The target was a DUF1795 domain-containing protein.

Target sequence: MPSQDLSPLATLRVALEPYPEDARQLTFTPNESAFTAPVEVAAGELEDKATTLAGLADGTITPGAVPFGQGDGVRVNFKYTGQGANDLQLLFEIAYPGPQGYETVTAEAPVSAASQARFAAGLRQLLEDGSGTFDWTVAD

Starting minibinder: QLELPEDKSGIPPYPSPEYVQQLRDMLKKNGVEIDERKIKALDTSENIQKSYHYLMALYKKLQR

Here is the predicted structure of the unmutated complex.
Amino acid sequence: MPSQDLSPLATLRVALEPYPEDARQLTFTPNESAFTAPVEVAAGELEDKATTLAGLADGTITPGAVPFGQGDGVRVNFKYTGQGANDLQLLFEIAYPGPQGYETVTAEAPVSAASQARFAAGLRQLLEDGSGTFDWTVAD
Amino acid sequence: QLELPEDKSGIPPYPSPEYVQQLRDMLKKNGVEIDERKIKALDTSENIQKSYHYLMALYKKLQR
């Protein structure tokens, strides 16, 4: 199967750990599934992503894509649509490098402003701690 | 045109520890520099996947 859909996105585990060259490895695991998505990020990049995710929750940032990862490795993308913070729909996407190209895993869910705020706060807490894990329950 | 080892024991994206080791060995034999700090113990599904995806990224980079 070149692509799989795990919808709805019910839970997302987010883990942070140190990585060589002053990077961080951020690992996403949707729905307690076996699909583990490790991505490399810089600390400054992670702070920028957390700020963007918080802005989606309070309406200061227009719905759009929030990508993680770069180069030829695993990519994760949080694709938000809707008219604003009270109308967010999330398409969570993992792209795995494979022999023929990328293979995708997706999961969708509506996301309330309160739930988005919990996600952004959890990510910021991980950044402040420098490592650890939090579990995001997407529904209220 | 570097040919990937055949995976007889795992189903992508969940490769076996043996396949990850074969991929690692193949890349080394072909002169690819591997940062061993990015290879995890092959003891859990998560660690196996982290190691696999790093090595696959190196493989994909080589294919370009």

All structures and binding effects here are model predictions and may differ from what experiments would show.

## Mutant 1: Y14→E

It would seem that Y14→E left predicted affinity far lower than that of the starting design, which remained the incumbent. The tyrosine, in a binder loop, had only grazed target A34 and F35, yet the glutamate mutant could not be placed reliably on the target. A charge may be poorly tolerated beside these nonpolar residues.

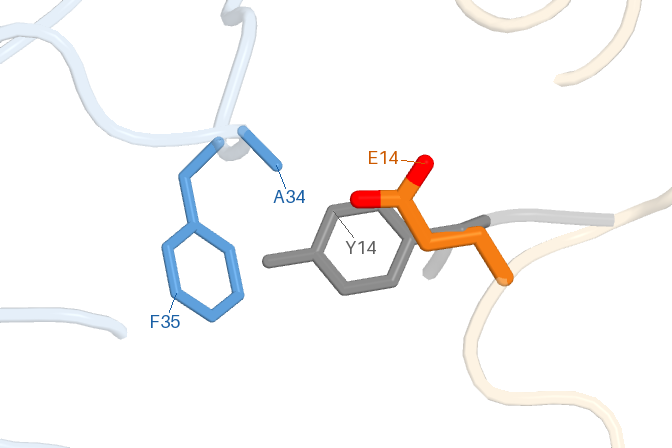
Y14→E laid onto the earlier pose, with the old side chain gray, the new one orange and target A34 and F35 blue. Each close-up shows one of several predicted models, with close polar atoms joined by dashes; some don't hold up in repeat predictions, and the text doesn't count them.

## Mutant 2: P15→Q

The predicted outcome of P15→Q was a more stable complex, and this mutant became the incumbent. The loop proline had made no steady contact, while glutamine brushed target A34. So light a touch hardly explains the gain; release of the backbone from proline's ring may have contributed.

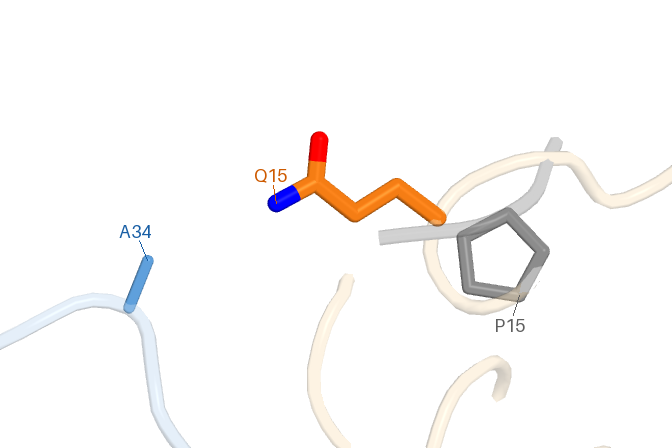
P15→Q beside target A34.

## Mutant 3: L4→V

The bottom line on L4→V was improved predicted binding, and the replacement was carried forward. Both side chains at this loop position rested against target P99. The differences lay elsewhere: binder P13 now met target P99, and binder Y14 settled against target F35 and Y96. The shorter side chain may have let the loop sit closer to these rings.

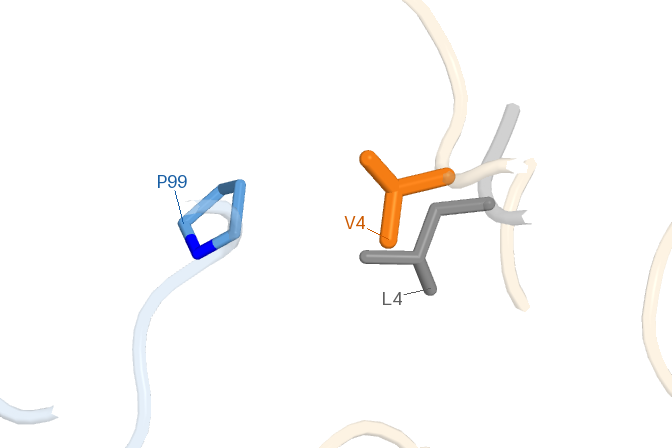
L4→V beside target P99.

## Mutant 4: Y14→K

Y14→K appeared to leave predicted affinity far below the incumbent's. The loop tyrosine had lain against target F35 and Y96, whereas lysine gave no dependable binding geometry. Since both charges had fared badly here, the likely cause was loss of an aromatic ring suited to this patch.

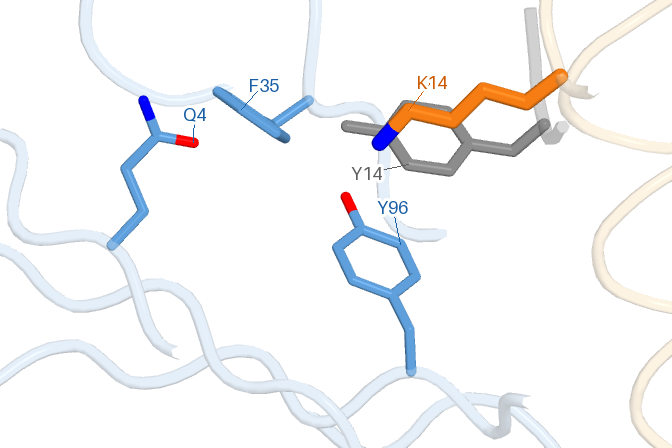
Y14→K with target F35 and Y96.

## Mutant 5: Q15→M

The outcome of Q15→M was a complex of about the same computed stability, so glutamine stayed. Where glutamine had skimmed target A34, methionine lay against target F35 and Y96. Along the loop, binder I11, P12 and Y14 gained contacts with target A34, F35 and G98, respectively. However, binder V4 and P13 lost target P99, and binder Y14 lost target F35. The gains and losses may have cancelled.

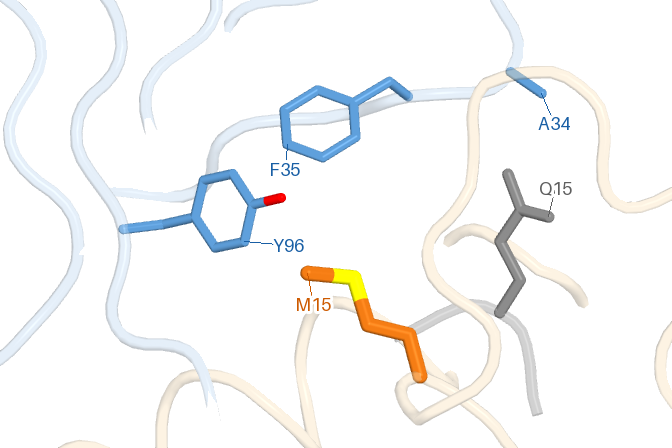
Q15→M with target A34, F35 and Y96.

## Mutant 6: Q49→R

For Q49→R, the bottom line was far poorer predicted binding, and the incumbent stood. This glutamine in the binder's second helix had hydrogen-bonded to the backbone of target A34 and T36 while lying against F35 and T36. The arginine mutant had no trustworthy placement, perhaps because a longer, charged side chain could not reproduce that close polar fit.

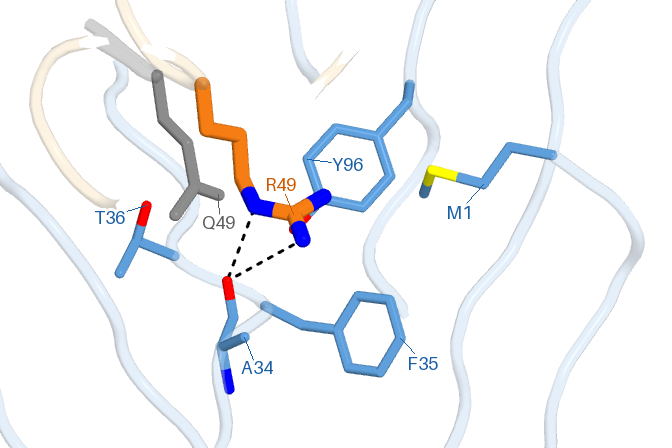
Q49→R with target A34, F35, T36 and Y96.

## Mutant 7: E46→Y

It would seem that E46→Y lowered predicted affinity sharply, and it was discarded. The glutamate, in the second helix, had been near the like charge of target E17, yet substituting neutral tyrosine left the binder's position uncertain. The contacts did not explain this, although the ring may have been too bulky.

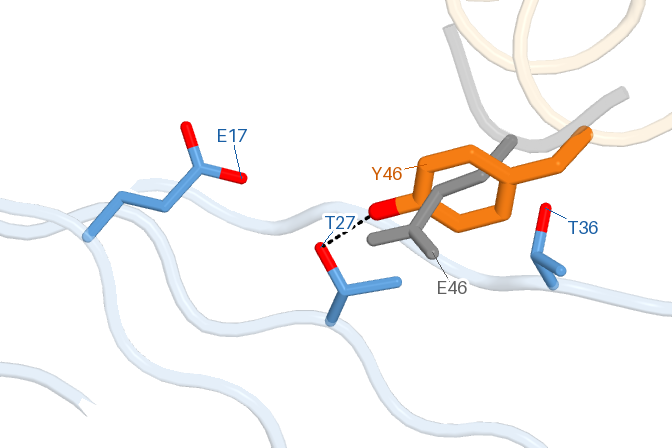
E46→Y with target E17, T27 and T36.

## Mutant 8: K60→Y

The modelled outcome of K60→Y was a stabilized complex, and the replacement joined V4 and Q15 in the incumbent. Late in the second helix, lysine had contacted target D72 and P97 and hydrogen-bonded to the backbone of target G98. Tyrosine kept these interactions, added contact with target G101 and Y102, and formed a hydrogen bond to the G101 backbone. A broad ring with a polar tip probably suited this target loop by covering more surface while engaging exposed backbone.

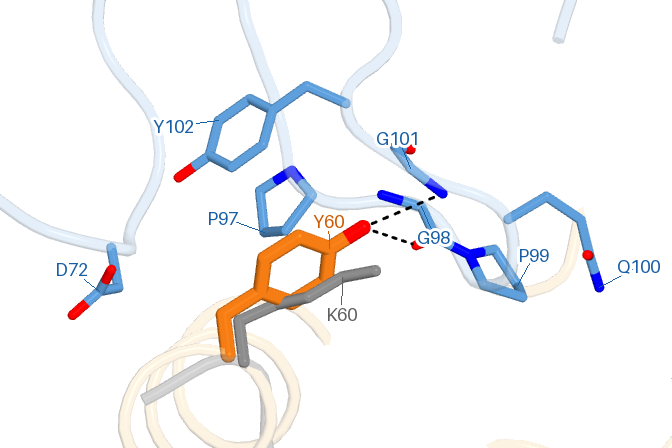
K60→Y with target D72 and the stretch from P97 to Y102.

## Mutant 9: A57→G

The bottom line on A57→G was essentially unaffected predicted binding, and alanine was retained. Either residue at this second-helix position made only glancing contact with target D72, G73 and P97, suggesting that the methyl group contributed little to the interface.

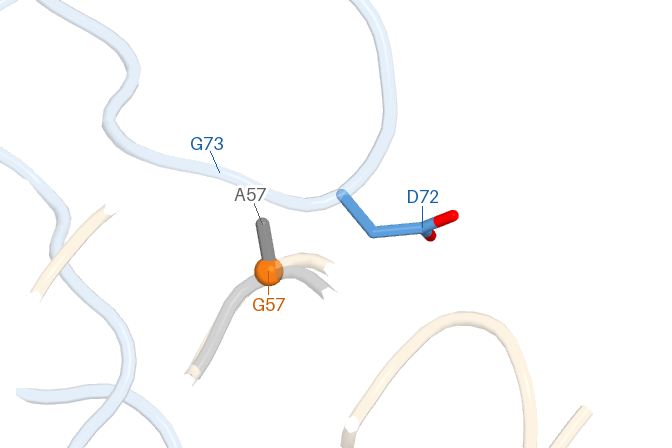
A57→G beside target D72 and G73.

## Mutant 10: D35→L

D35→L seemed to leave computed affinity far lower and was not kept. The aspartate, in the binder loop preceding the second helix, had only just reached target P20. With leucine, no reliable complex emerged, a loss that the faint original contact did not account for.

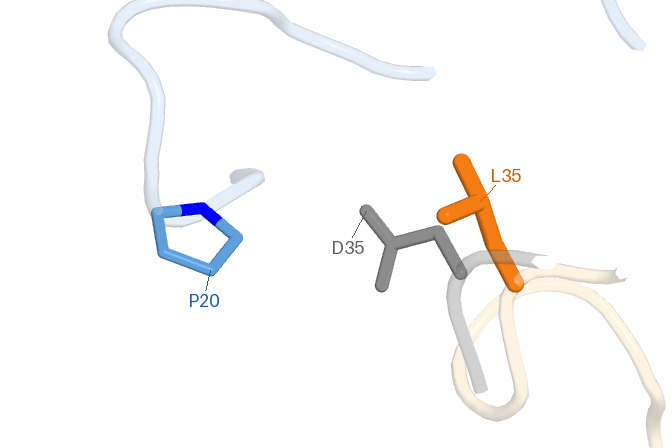
D35→L beside target P20.

## Mutant 11: D35→M

The predicted outcome of D35→M was a strongly destabilized complex, so the incumbent held. The marginal contact with target P20 again gave way to an uncertain binding mode. As both branched leucine and flexible methionine had fared badly, aspartate may have supported the shape of the binder's own loop, as small polar residues often do.

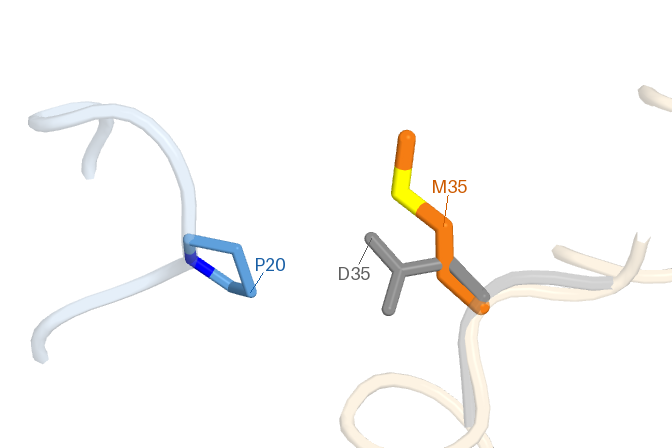
D35→M laid onto the earlier pose, beside target P20.

## Mutant 12: K50→A

For K50→A, the result was much poorer predicted binding, and lysine stayed. From the second helix it had formed a salt bridge with target E17 and lain along target Q25 and P38. The mutant could not be positioned with confidence, plausibly because alanine offers neither the charge nor the reach for those interactions.

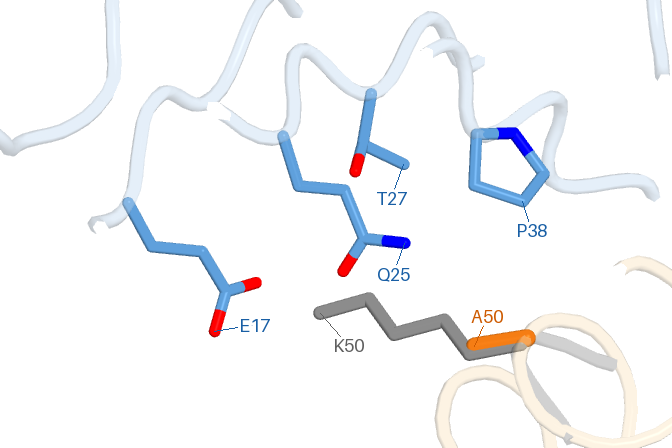
K50→A laid onto the earlier pose, with target E17, Q25, T27 and P38.

## Mutant 13: K38→W

It would seem that K38→W left predicted affinity far lower, and the mutant was set aside. The loop lysine had rested on target Y19 and P20. Although such rings often pair well with tryptophan, no convincing arrangement was found. The site may have required a slender, flexible chain or a positive charge.

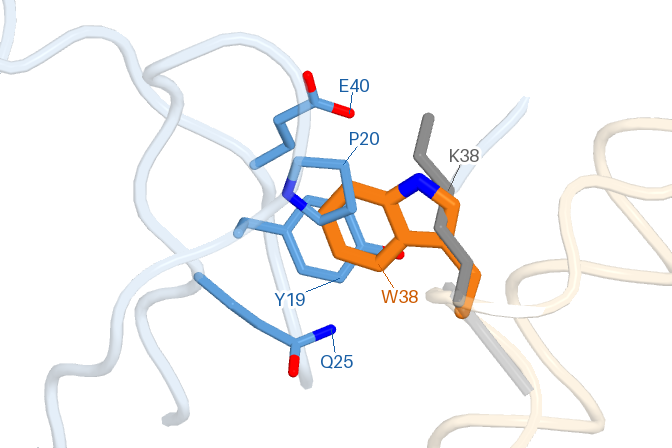
K38→W laid onto the earlier pose, with target Y19, P20, Q25 and E40.

## Mutant 14: K38→F

The computed outcome of K38→F was a far less stable complex, leaving the incumbent in place. Lysine's fit against target Y19 and P20 was again exchanged for an unresolved placement. A smaller ring was thus no remedy, consistent with a need for lysine's flexibility or charge, though these mutants did not separate the two.

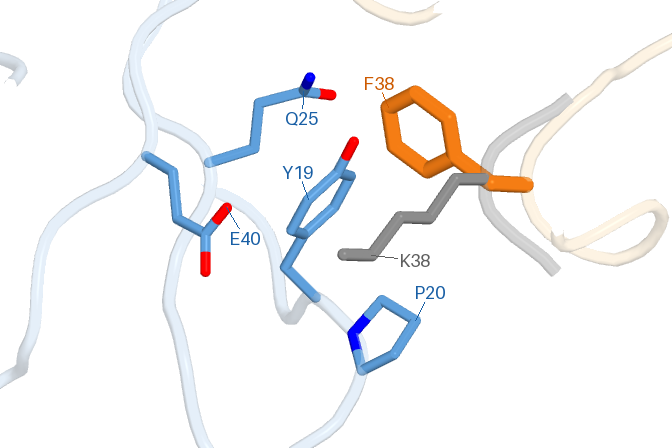
K38→F laid onto the earlier pose, with target Y19, P20, Q25 and E40.

## Mutant 15: A57→K

The bottom line on A57→K was little change in predicted binding, and it was not adopted. Unlike alanine, lysine pressed against target D72 and G73 and formed a salt bridge with target E40. Binder Y60 gained a hydrogen bond to the backbone of target Y102, while packing against target D72 passed from binder R64 to K61. The cost of desolvating and ordering a lysine may have offset the new interactions.

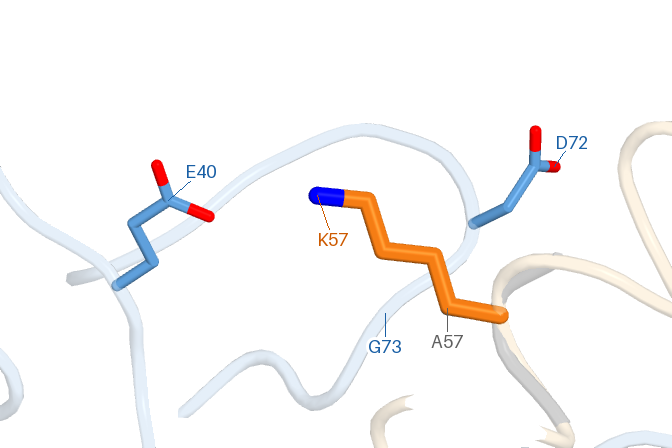
A57→K with target E40, D72 and G73.

## Mutant 16: E46→Q

E46→Q appeared to leave predicted affinity about where it was, so glutamate remained. Glutamine removed the like-charge pairing with target E17 and leaned on target T36, which suggested that the repulsion had cost little. Tolerance of this similarly sized neutral residue also pointed to size or shape as the difficulty with tyrosine.

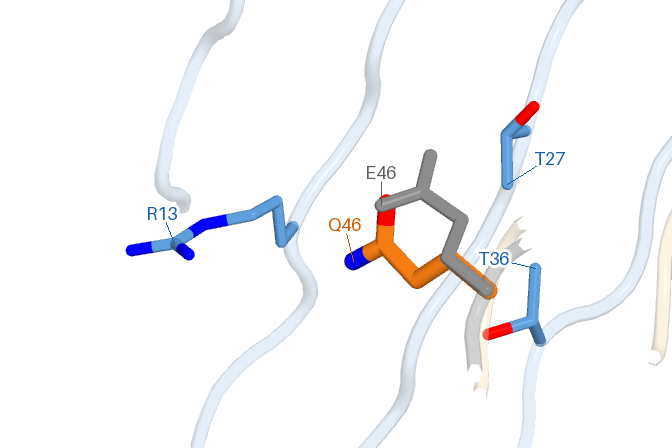
E46→Q with target R13, T27 and T36.

## Mutant 17: S45→H

The outcome of S45→H was practically unchanged stability in the modelled complex, and serine was kept. Both residues, early in the second helix, scarcely reached target A34. The position probably lay at the rim of the interface, where a larger side chain had room but little to engage.

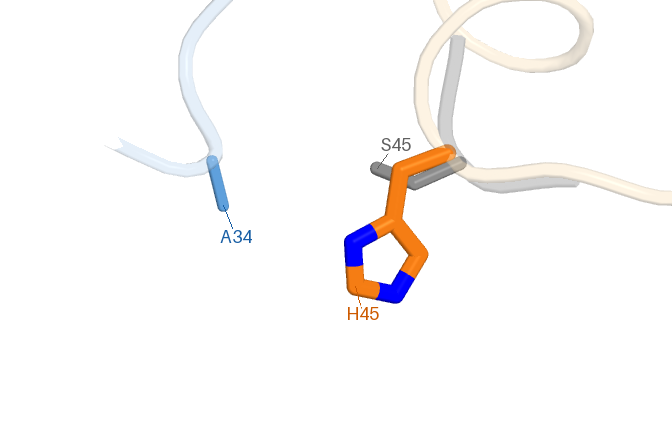
S45→H beside target A34.

## Mutant 18: H53→R

The bottom line on H53→R was poorer predicted binding, and histidine was retained. Both residues, midway along the second helix, sat against target P38, V74 and Y96. Binder K38 gained a salt bridge with target E40, and binder K50 and M56 gained contact with target T27 and P99, respectively. However, binder P13 lost target P99, and binder Y14 lost target F35 and Y96. Accommodating arginine may have shifted the binder at the expense of these more valuable loop contacts.

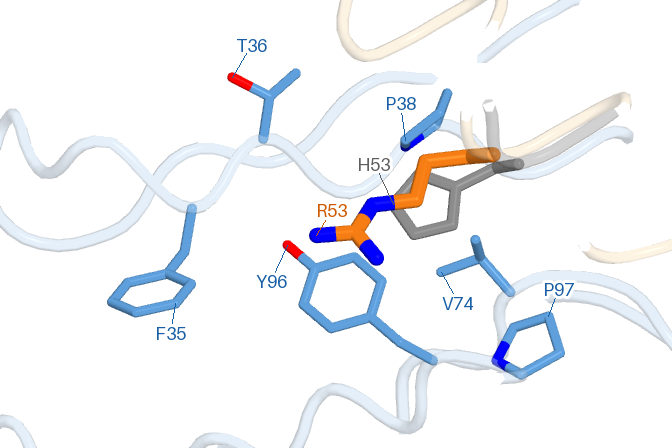
H53→R with target F35, T36, P38, V74, Y96 and P97.

## Final design

The best design carried L4→V + P15→Q + K60→Y. Its interface was modelled with confidence, and its predicted binding was far better than that of the starting design.

Final sequence: QLEVPEDKSGIPPYQSPEYVQQLRDMLKKNGVEIDERKIKALDTSENIQKSYHYLMALYYKLQR

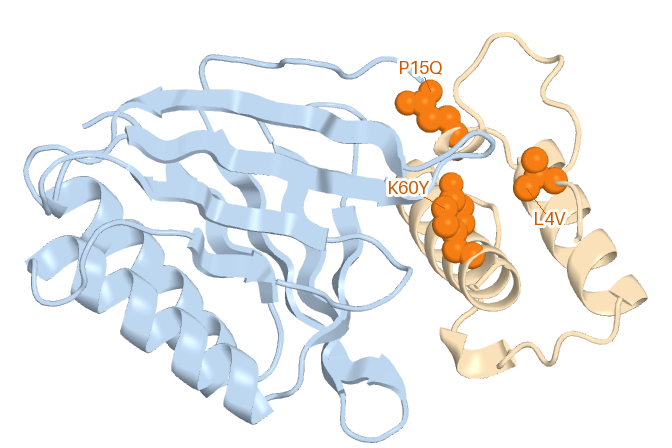
The final complex, with the target pale blue, the binder pale orange and the side chains of L4→V + P15→Q + K60→Y as orange spheres.

## What the predictions favored

The predictions favored an interface built on the binder's second helix. Position 49 suited a glutamine that hydrogen-bonded to the backbone of target A34 and T36, and position 50 a lysine paired with target E17. At 53, histidine was preferred to arginine against target P38, V74 and Y96. At 60, tyrosine combined ring packing with backbone hydrogen bonds along the target stretch from P97 to Y102.

The binder's loops also mattered. The favored residues were a compact valine at 4 against target P99, an aromatic tyrosine at 14 against target F35 and Y96, and glutamine or methionine in place of proline at 15. Lysine at 38, against target Y19 and P20, was worth preserving, as was aspartate at 35 despite its minimal contact.

The predictions argued against a charge at binder position 14, hydrophobic replacements at 35, aromatic rings at 38 or 46, arginine at 49 or 53, and truncation at 50. Positions 45 and 57 tolerated the replacements tried without benefiting from them. Neither an added salt bridge at 57 nor removal of a like charge at 46 was enough to improve predicted binding.